# Mutating an antibody against a glucan-binding YG repeat protein

The target is a glucan-binding YG repeat protein from Clostridium: MKKSVLKALSAILISFSLFSVPTSAFQTGWSSSNHDTYGTEWQYITNEGIPARGWQYINYNWYYLGLFDGIAVKGLQTINGQDYYFDLVNCDMKHDQYVKIGSGWHAAMAWACSDGHIDYNNTTFSDSSN

Starting antibody Fv, with VH and VL each numbered sequentially: VH: QVQLQESGPGLVKPSETLSLTCTVSGFSISKNNLHWVRQAPGKGLEWLGVIRKSSFTYYNTPFTSRLTISVDTSKNQFSLKLSSVTAADTAVYYCARDGFAGFDHWGQGTLVTVSS VL: EIVLTQSPDFQSVTPKEKVTITCRASQSVHKFLHWYQQKPDQSPKLLIKHASTLESGIPSRFSGSGSGTDFTLTINSLEAEDAATYYCQQTYSSPYTFGQGTKLEIK

Modelled complex:
């Protein structure tokens, strides 16, 4: 199921809950905030009203939410000794594709395996235009 | 078999231009990143620069005004020119191929001595 | 520019012993650190790529570890033929840089 469908399902569930629940009910699902330095930050609010932490599988995508703050990570991350790449906008773990690591002429395209870990032995050069 | 071999004069006079050629076989220059590295006698390795896919050159900062790396794809060769040399440029010069994970193939190296 | 500092500069070692050489980067290079062996009057030879992957044809007594800023090359049972100078190299950031080298001699 696509990420947009998950957000729609979460919105539907929140709306349905508000229809039958007291006005003090918290909303569940993806919640964003803007940070002056780090841009848009995402948390996933559980049914207990707290941000989810660690590895989470949400609507067919993997995410890593910070252990102390519940904020979804972006970009190249080392988790338990393995490297992963998370989308810079949507925060979903990339898999079964090449991801760009580094910048400039020396940047590498490294393969993200089906479980998301980066296979540095499956690397190619980035676009020659830079 | 992938091979690289440096060639050129072993002796260059101060203030003149050091010119070397690397002849490659077993792969296409136009599909690779190729590097020059040097090593002064008794010293460590120094990266000089790269030519990417026969087109784009990038030089280490101390050499930006003096170094030119160029290619002749028809001869499967790439070259180094270092202008205005001094005794400090005396070194063994290596060409090397970027294997996407370090330099997996090196030429045998050629000593260039800068002396009057 | 990323500076790579190796330790030690020089080491005299007994055959069959374990040898450890370290490389410290001035900023993170993730896994883009490689190790080379250079014997006298020879070209450098790639040993370890991406911090820990053994290059084809390299004996299994060689291993590498680390990520980020701290890296280690290990020779688990030193052979006489391992007498050489060892260099680390980063390819994460331009310009590419090498460590100053670690010379190993056999006692």

Every structure and binding effect described here is predicted by computation rather than measured.

1. VH p.Arg52Phe, VH p.Tyr58Asp and VL p.Lys31Tyr make the antibody less likely to bind, by the model. Originally, VH Arg52 hydrogen-bonds to the backbone of target Trp105 and Ser126, VH Arg52 and Tyr58 rest against that tryptophan, and VL Lys31 meets target Tyr120. The mutant cannot be placed reliably, so which contacts fail is unknown. The starting design remains the running best.

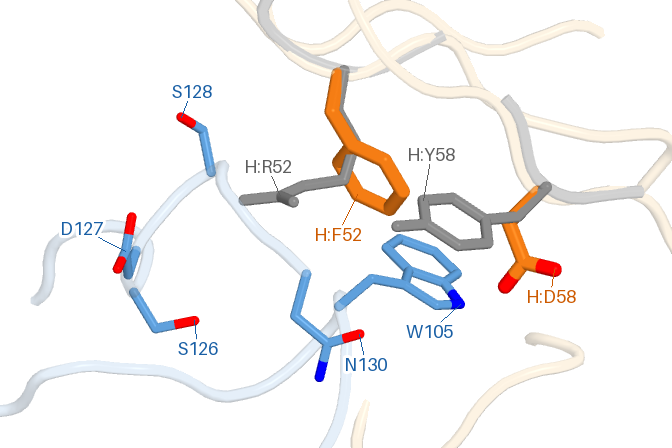
VH p.Arg52Phe and p.Tyr58Asp are overlaid on the starting pose, old side chains gray and new ones orange, with target Trp105, Ser126, Asp127 and Ser128 in blue. Here and below, any dashes link polar atoms that lie close in one sampled model; the text goes by what most predictions agree on, which may be fewer bonds.

2. With VH p.Arg52Lys, VL p.Ser94Thr and VL p.Tyr96Trp, the model finds binding more likely. The pose shifts: VH Lys52 keeps the hydrogen bond to target Ser126, trades target Trp105 for His106, and forms a salt bridge with target Asp127. VL Thr94 bonds to the backbone of target Trp105, where serine bonded to its side chain. VL Trp96 lies against target His106 and Phe125, where tyrosine met Trp105 and His106. VH Asp98 also gains a hydrogen bond to target His106. No mutation can be credited alone, and all three enter the running best.

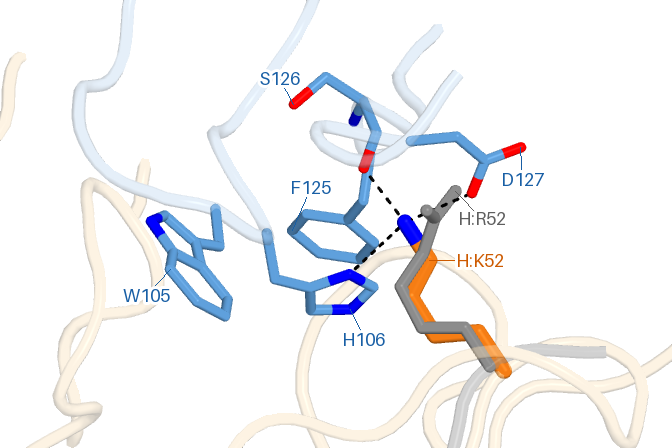
VH p.Arg52Lys is shown near target Trp105, His106, Ser126 and Asp127, with the earlier antibody overlaid on the new pose.

3. Combining VH p.Asn33Asp, VH p.Phe100Gln and VL p.Tyr92Phe makes predicted binding far less likely. In the running best, VH Asn33 touches target His106, VH Phe100 touches target Thr124, and VL Tyr92 hydrogen-bonds to the backbone of target Ile101. Phenylalanine lacks the hydroxyl for that bond, but without a trustworthy pose the cause stays open. None is kept.

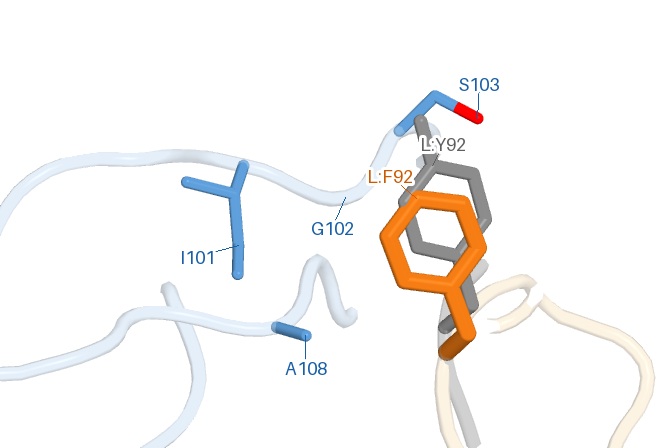
VL p.Tyr92Phe appears beside target Ile101, Gly102, Ser103 and Ala108.

4. VL p.Lys31Phe alone leaves the design far less likely to bind, by the model. Lysine lies against target Tyr120, whereas the mutant has no dependable placement. A rigid, uncharged ring may be a poor substitute for a flexible, positive chain beside this tyrosine. Lysine stays.

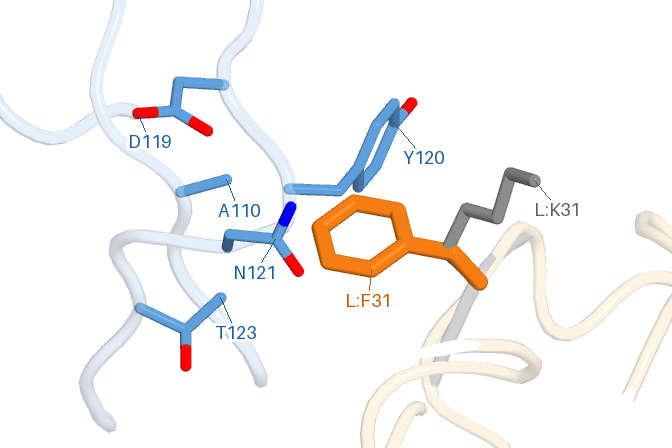
VL p.Lys31Phe is overlaid on the earlier pose near target Asp119, Tyr120 and Asn121.

5. After VH p.Lys52Glu, the model rates binding far less likely. Lysine pairs with target Asp127 and hydrogen-bonds to target His106 and the Ser126 backbone. Glutamate would bring a negative charge toward the aspartate, so repulsion is a reasonable inference, although the mutant's pose is uncertain. The mutation is dropped.

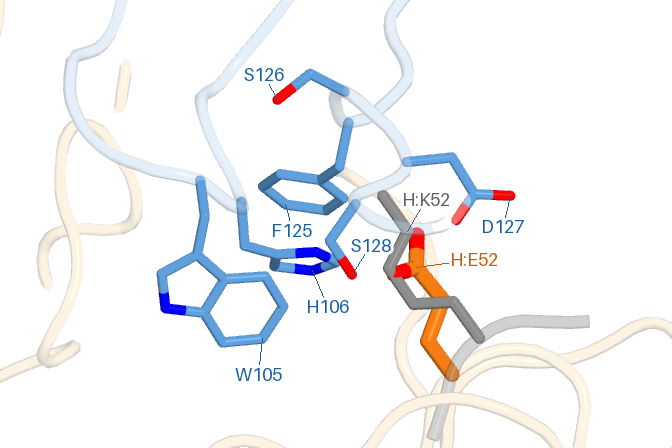
VH p.Lys52Glu is drawn with target His106, Ser126 and Asp127.

6. A design carrying VH p.Phe100Thr, VL p.His30Phe and VL p.Tyr92Asn is predicted to be far less likely to bind. Beforehand, VH Phe100 contacts target Thr123 and Thr124, VL His30 meets target Leu76 and Ile101, and VL Tyr92 covers target Ile101 and Gly102. No convincing complex emerges to show which change matters, and the running best stands.

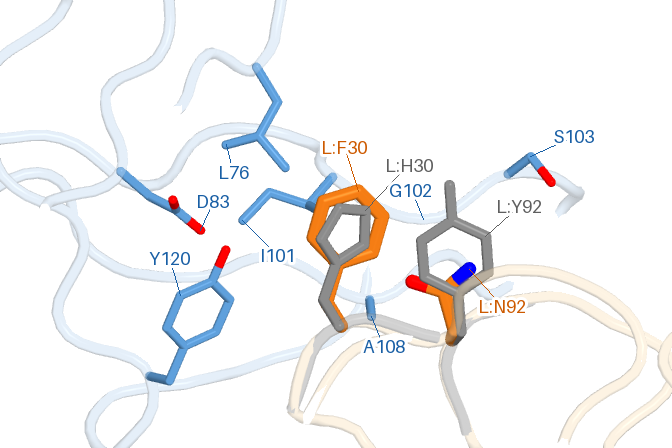
VL p.Tyr92Asn and p.His30Phe are overlaid on the earlier pose near target Leu76, Ile101, Gly102 and Tyr120.

7. VH p.Asp98Ser makes binding far less likely in the model. Aspartate hydrogen-bonds to target His106 and touches target Phe125. The mutant's position is unresolved, but the shorter, neutral serine may be unable to replace the carboxylate as a partner for histidine. Aspartate is retained.

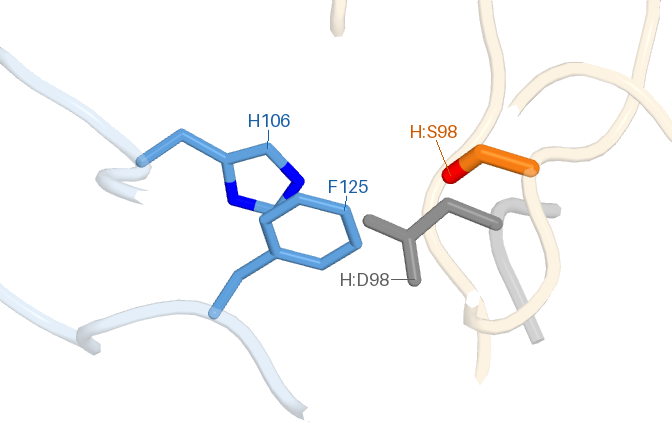
VH p.Asp98Ser is shown with target His106 and Phe125.

8. VL p.Tyr92Leu makes binding far more likely in the model. Leucine gives up tyrosine's hydrogen bond to the target Ile101 backbone but still nestles against Ile101 and Gly102, and its own backbone now bonds to that of target Ala108. Elsewhere, VH Phe100 loses contact with target Thr124. The smaller hydrophobic side chain may let the main chains approach and pair, so a mutation can matter through its backbone too. It joins the running best.

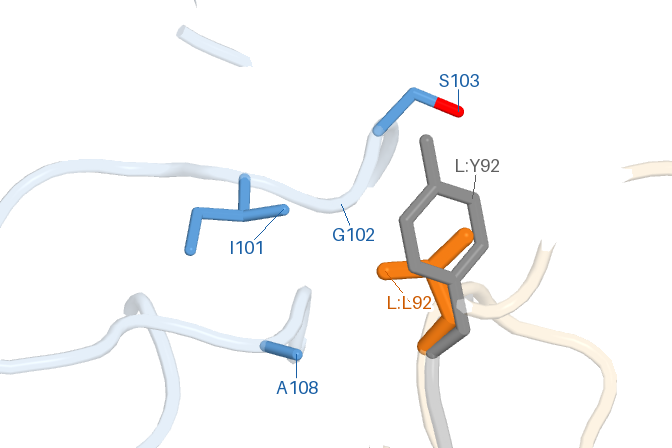
VL p.Tyr92Leu appears beside target Ile101, Gly102, Ser103 and Ala108.

9. With VH p.Val50Tyr, the design is far less likely to bind, by the model. Tyrosine keeps valine's contact with target His106 and adds a hydrogen bond to it. However, VH Lys52 loses its packing against that histidine and its bond to the target Ser126 backbone. The larger ring may crowd its neighbor, outweighing contacts gained here and elsewhere. Valine stays.

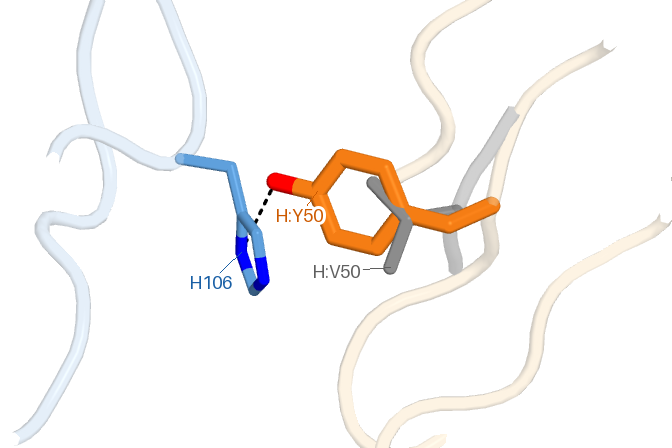
VH p.Val50Tyr is drawn next to target His106.

10. Together, VH p.Asp98Phe, VH p.Phe100Tyr and VL p.Lys31Gln sharply lower the modelled likelihood of binding. VH Phe98 still touches target Phe125 but cannot hydrogen-bond to target His106, which also loses contact with VH Val50. VH Tyr100 and VL Gln31 preserve the contacts with target Thr123 and Tyr120, respectively. The missing histidine bond is a plausible cause given design 7, though it is not isolated here. All three are discarded.

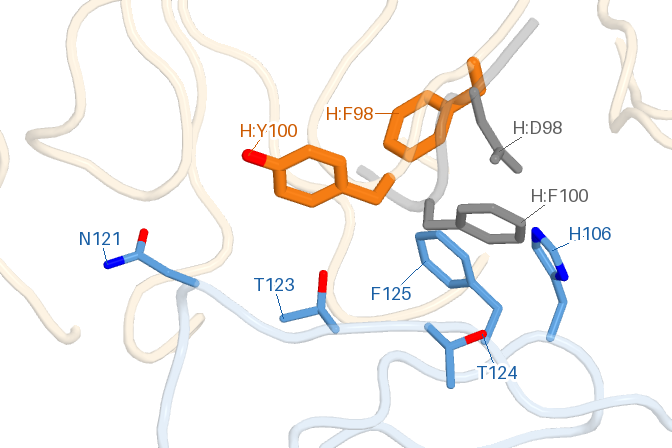
VH p.Phe100Tyr and p.Asp98Phe are shown with target His106, Thr123, Thr124 and Phe125.

11. VH p.Ala101Val, VL p.His50Tyr and VL p.Ser93Gln yield a design the model considers far less likely to bind. VL Tyr50 keeps a hydrogen bond to target Thr123 but loses histidine's bond to the target Tyr120 backbone. Similarly, VL Gln93 bonds to the side chain of target Ser103, while serine also reached its backbone. VH Ala101 grazed target Phe125, and valine finds no lasting contact. The larger residues may fit these bonding geometries poorly, and none is carried forward.

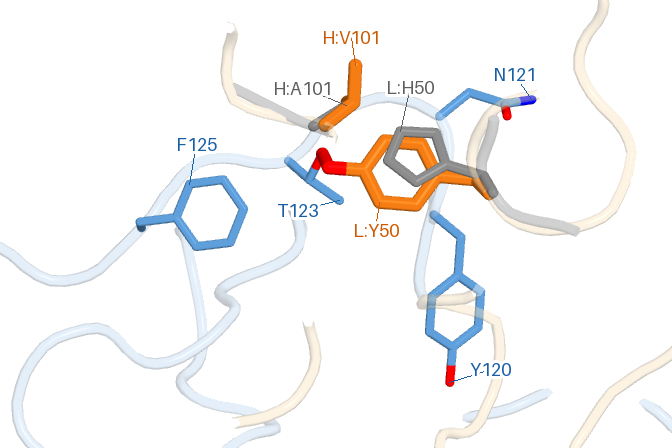
VL p.His50Tyr and VH p.Ala101Val appear with target Tyr120, Asn121, Thr123 and Phe125.

12. VL p.Lys31Arg leaves the design about as likely to bind, by the model. Arginine rests against target Tyr120 just as lysine does. Alongside design 4, this suggests that a long, positive side chain suits the site. The running best keeps lysine.

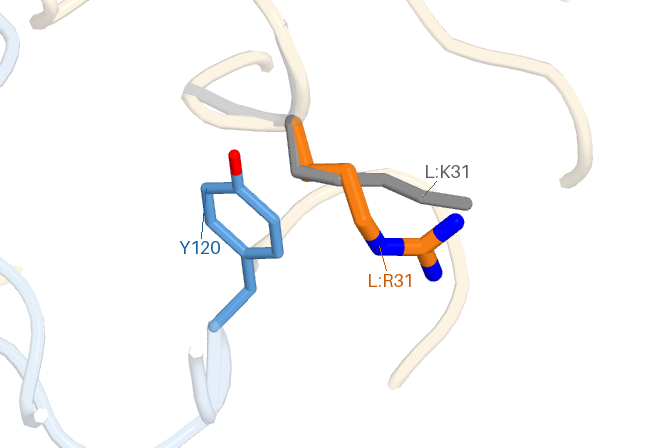
VL p.Lys31Arg is drawn beside target Tyr120.

13. When VH p.Phe100Val, VL p.His50Tyr and VL p.Thr91Leu are combined, predicted binding becomes far less likely. VH Val100 only brushes the target, losing the backbone hydrogen bond to its Thr123. VL Tyr50 stays in contact but lacks histidine's bonds to target Tyr120 and Thr123, while VL Leu91 meets target Phe125 as threonine did. VH Asn33 and Val50 also lose touch with target His106. The lost hydrogen bonds may contribute, but the mutations' effects cannot be separated. The running best is unchanged.

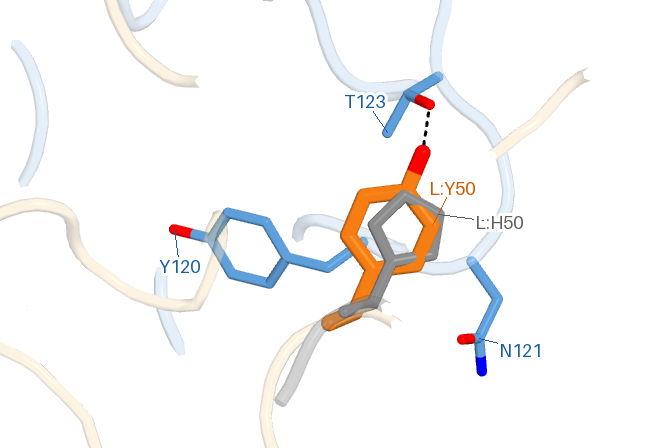
VL p.His50Tyr is shown with target Tyr120, Asn121 and Thr123.

14. Given VL p.Phe32Leu, the model judges the antibody less likely to bind. Phenylalanine spans target Ile101, Ala108, Tyr120 and Thr123, whereas leucine reaches only Ala108 and Thr123. VL His30 gains a hydrogen bond to target Tyr120 but leaves Ile101, and VL Thr53 loses its bond to target Asn121. The broad ring seems to cover this patch better, and it is retained.

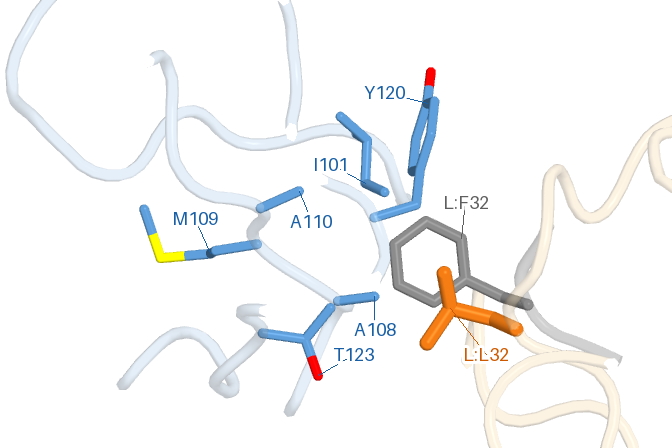
VL p.Phe32Leu appears among target Ile101, Ala108, Tyr120 and Thr123.

15. VH p.Asn33Tyr, VH p.Phe56Val and VL p.Ser93Thr make the design far less likely to bind, by the model. In the running best, these positions meet target His106, Trp105 and Ser103, respectively. Crowding at the histidine or reduced cover of the tryptophan could matter, but there is no reliable pose to check either idea. The mutations are set aside.

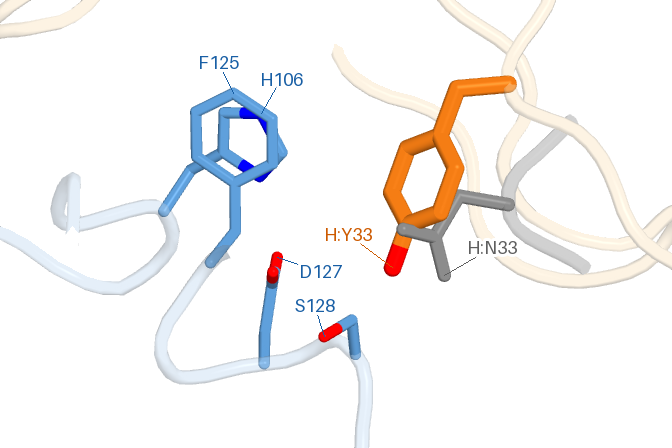
VH p.Asn33Tyr is drawn with target His106, Phe125, Asp127 and Ser128.

The best design overall is design 8, which carries VH p.Arg52Lys with VL p.Tyr92Leu, p.Ser94Thr and p.Tyr96Trp. By the model, it is far more likely to bind than the starting antibody, and its interface is predicted with confidence.

Its sequence is: VH: QVQLQESGPGLVKPSETLSLTCTVSGFSISKNNLHWVRQAPGKGLEWLGVIKKSSFTYYNTPFTSRLTISVDTSKNQFSLKLSSVTAADTAVYYCARDGFAGFDHWGQGTLVTVSS VL: EIVLTQSPDFQSVTPKEKVTITCRASQSVHKFLHWYQQKPDQSPKLLIKHASTLESGIPSRFSGSGSGTDFTLTINSLEAEDAATYYCQQTLSTPWTFGQGTKLEIK

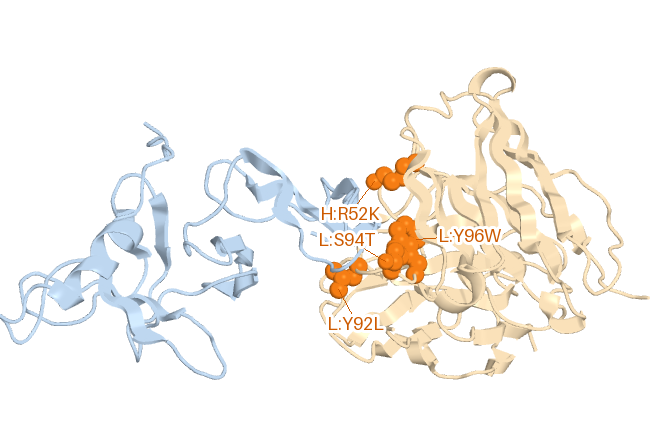
The whole final complex shows the target in pale blue and the antibody in pale orange, with side chains that differ from the start as orange spheres.

Against this target, the predictions favor a binder that surrounds target His106. That means an aspartate at VH 98 to hydrogen-bond with it, a compact valine at VH 50, and a positive lysine at VH 52 that also reaches target Asp127. Lysine is favored as part of a set with VL Thr94, at the target Trp105 backbone, and VL Trp96, against target His106 and Phe125.

Around target Ile101, Ala108 and Tyr120, they favor a medium-sized aliphatic leucine at VL 92, an aromatic ring at VL 32, and lysine or arginine at VL 31. The hydrogen bonds from VL His50, VL Ser93 and the VH Phe100 backbone also look worth preserving, as do VH Phe56 and Tyr58 against target Trp105, though that evidence comes only from combined mutations.

The predictions disfavor negative charge at VH 52, a bulky ring at VH 50 or VL 31, loss of the VH 98 carboxylate, and a smaller side chain at VL 32. They also caution against adding a hydrogen bond at the expense of a neighbor's contacts.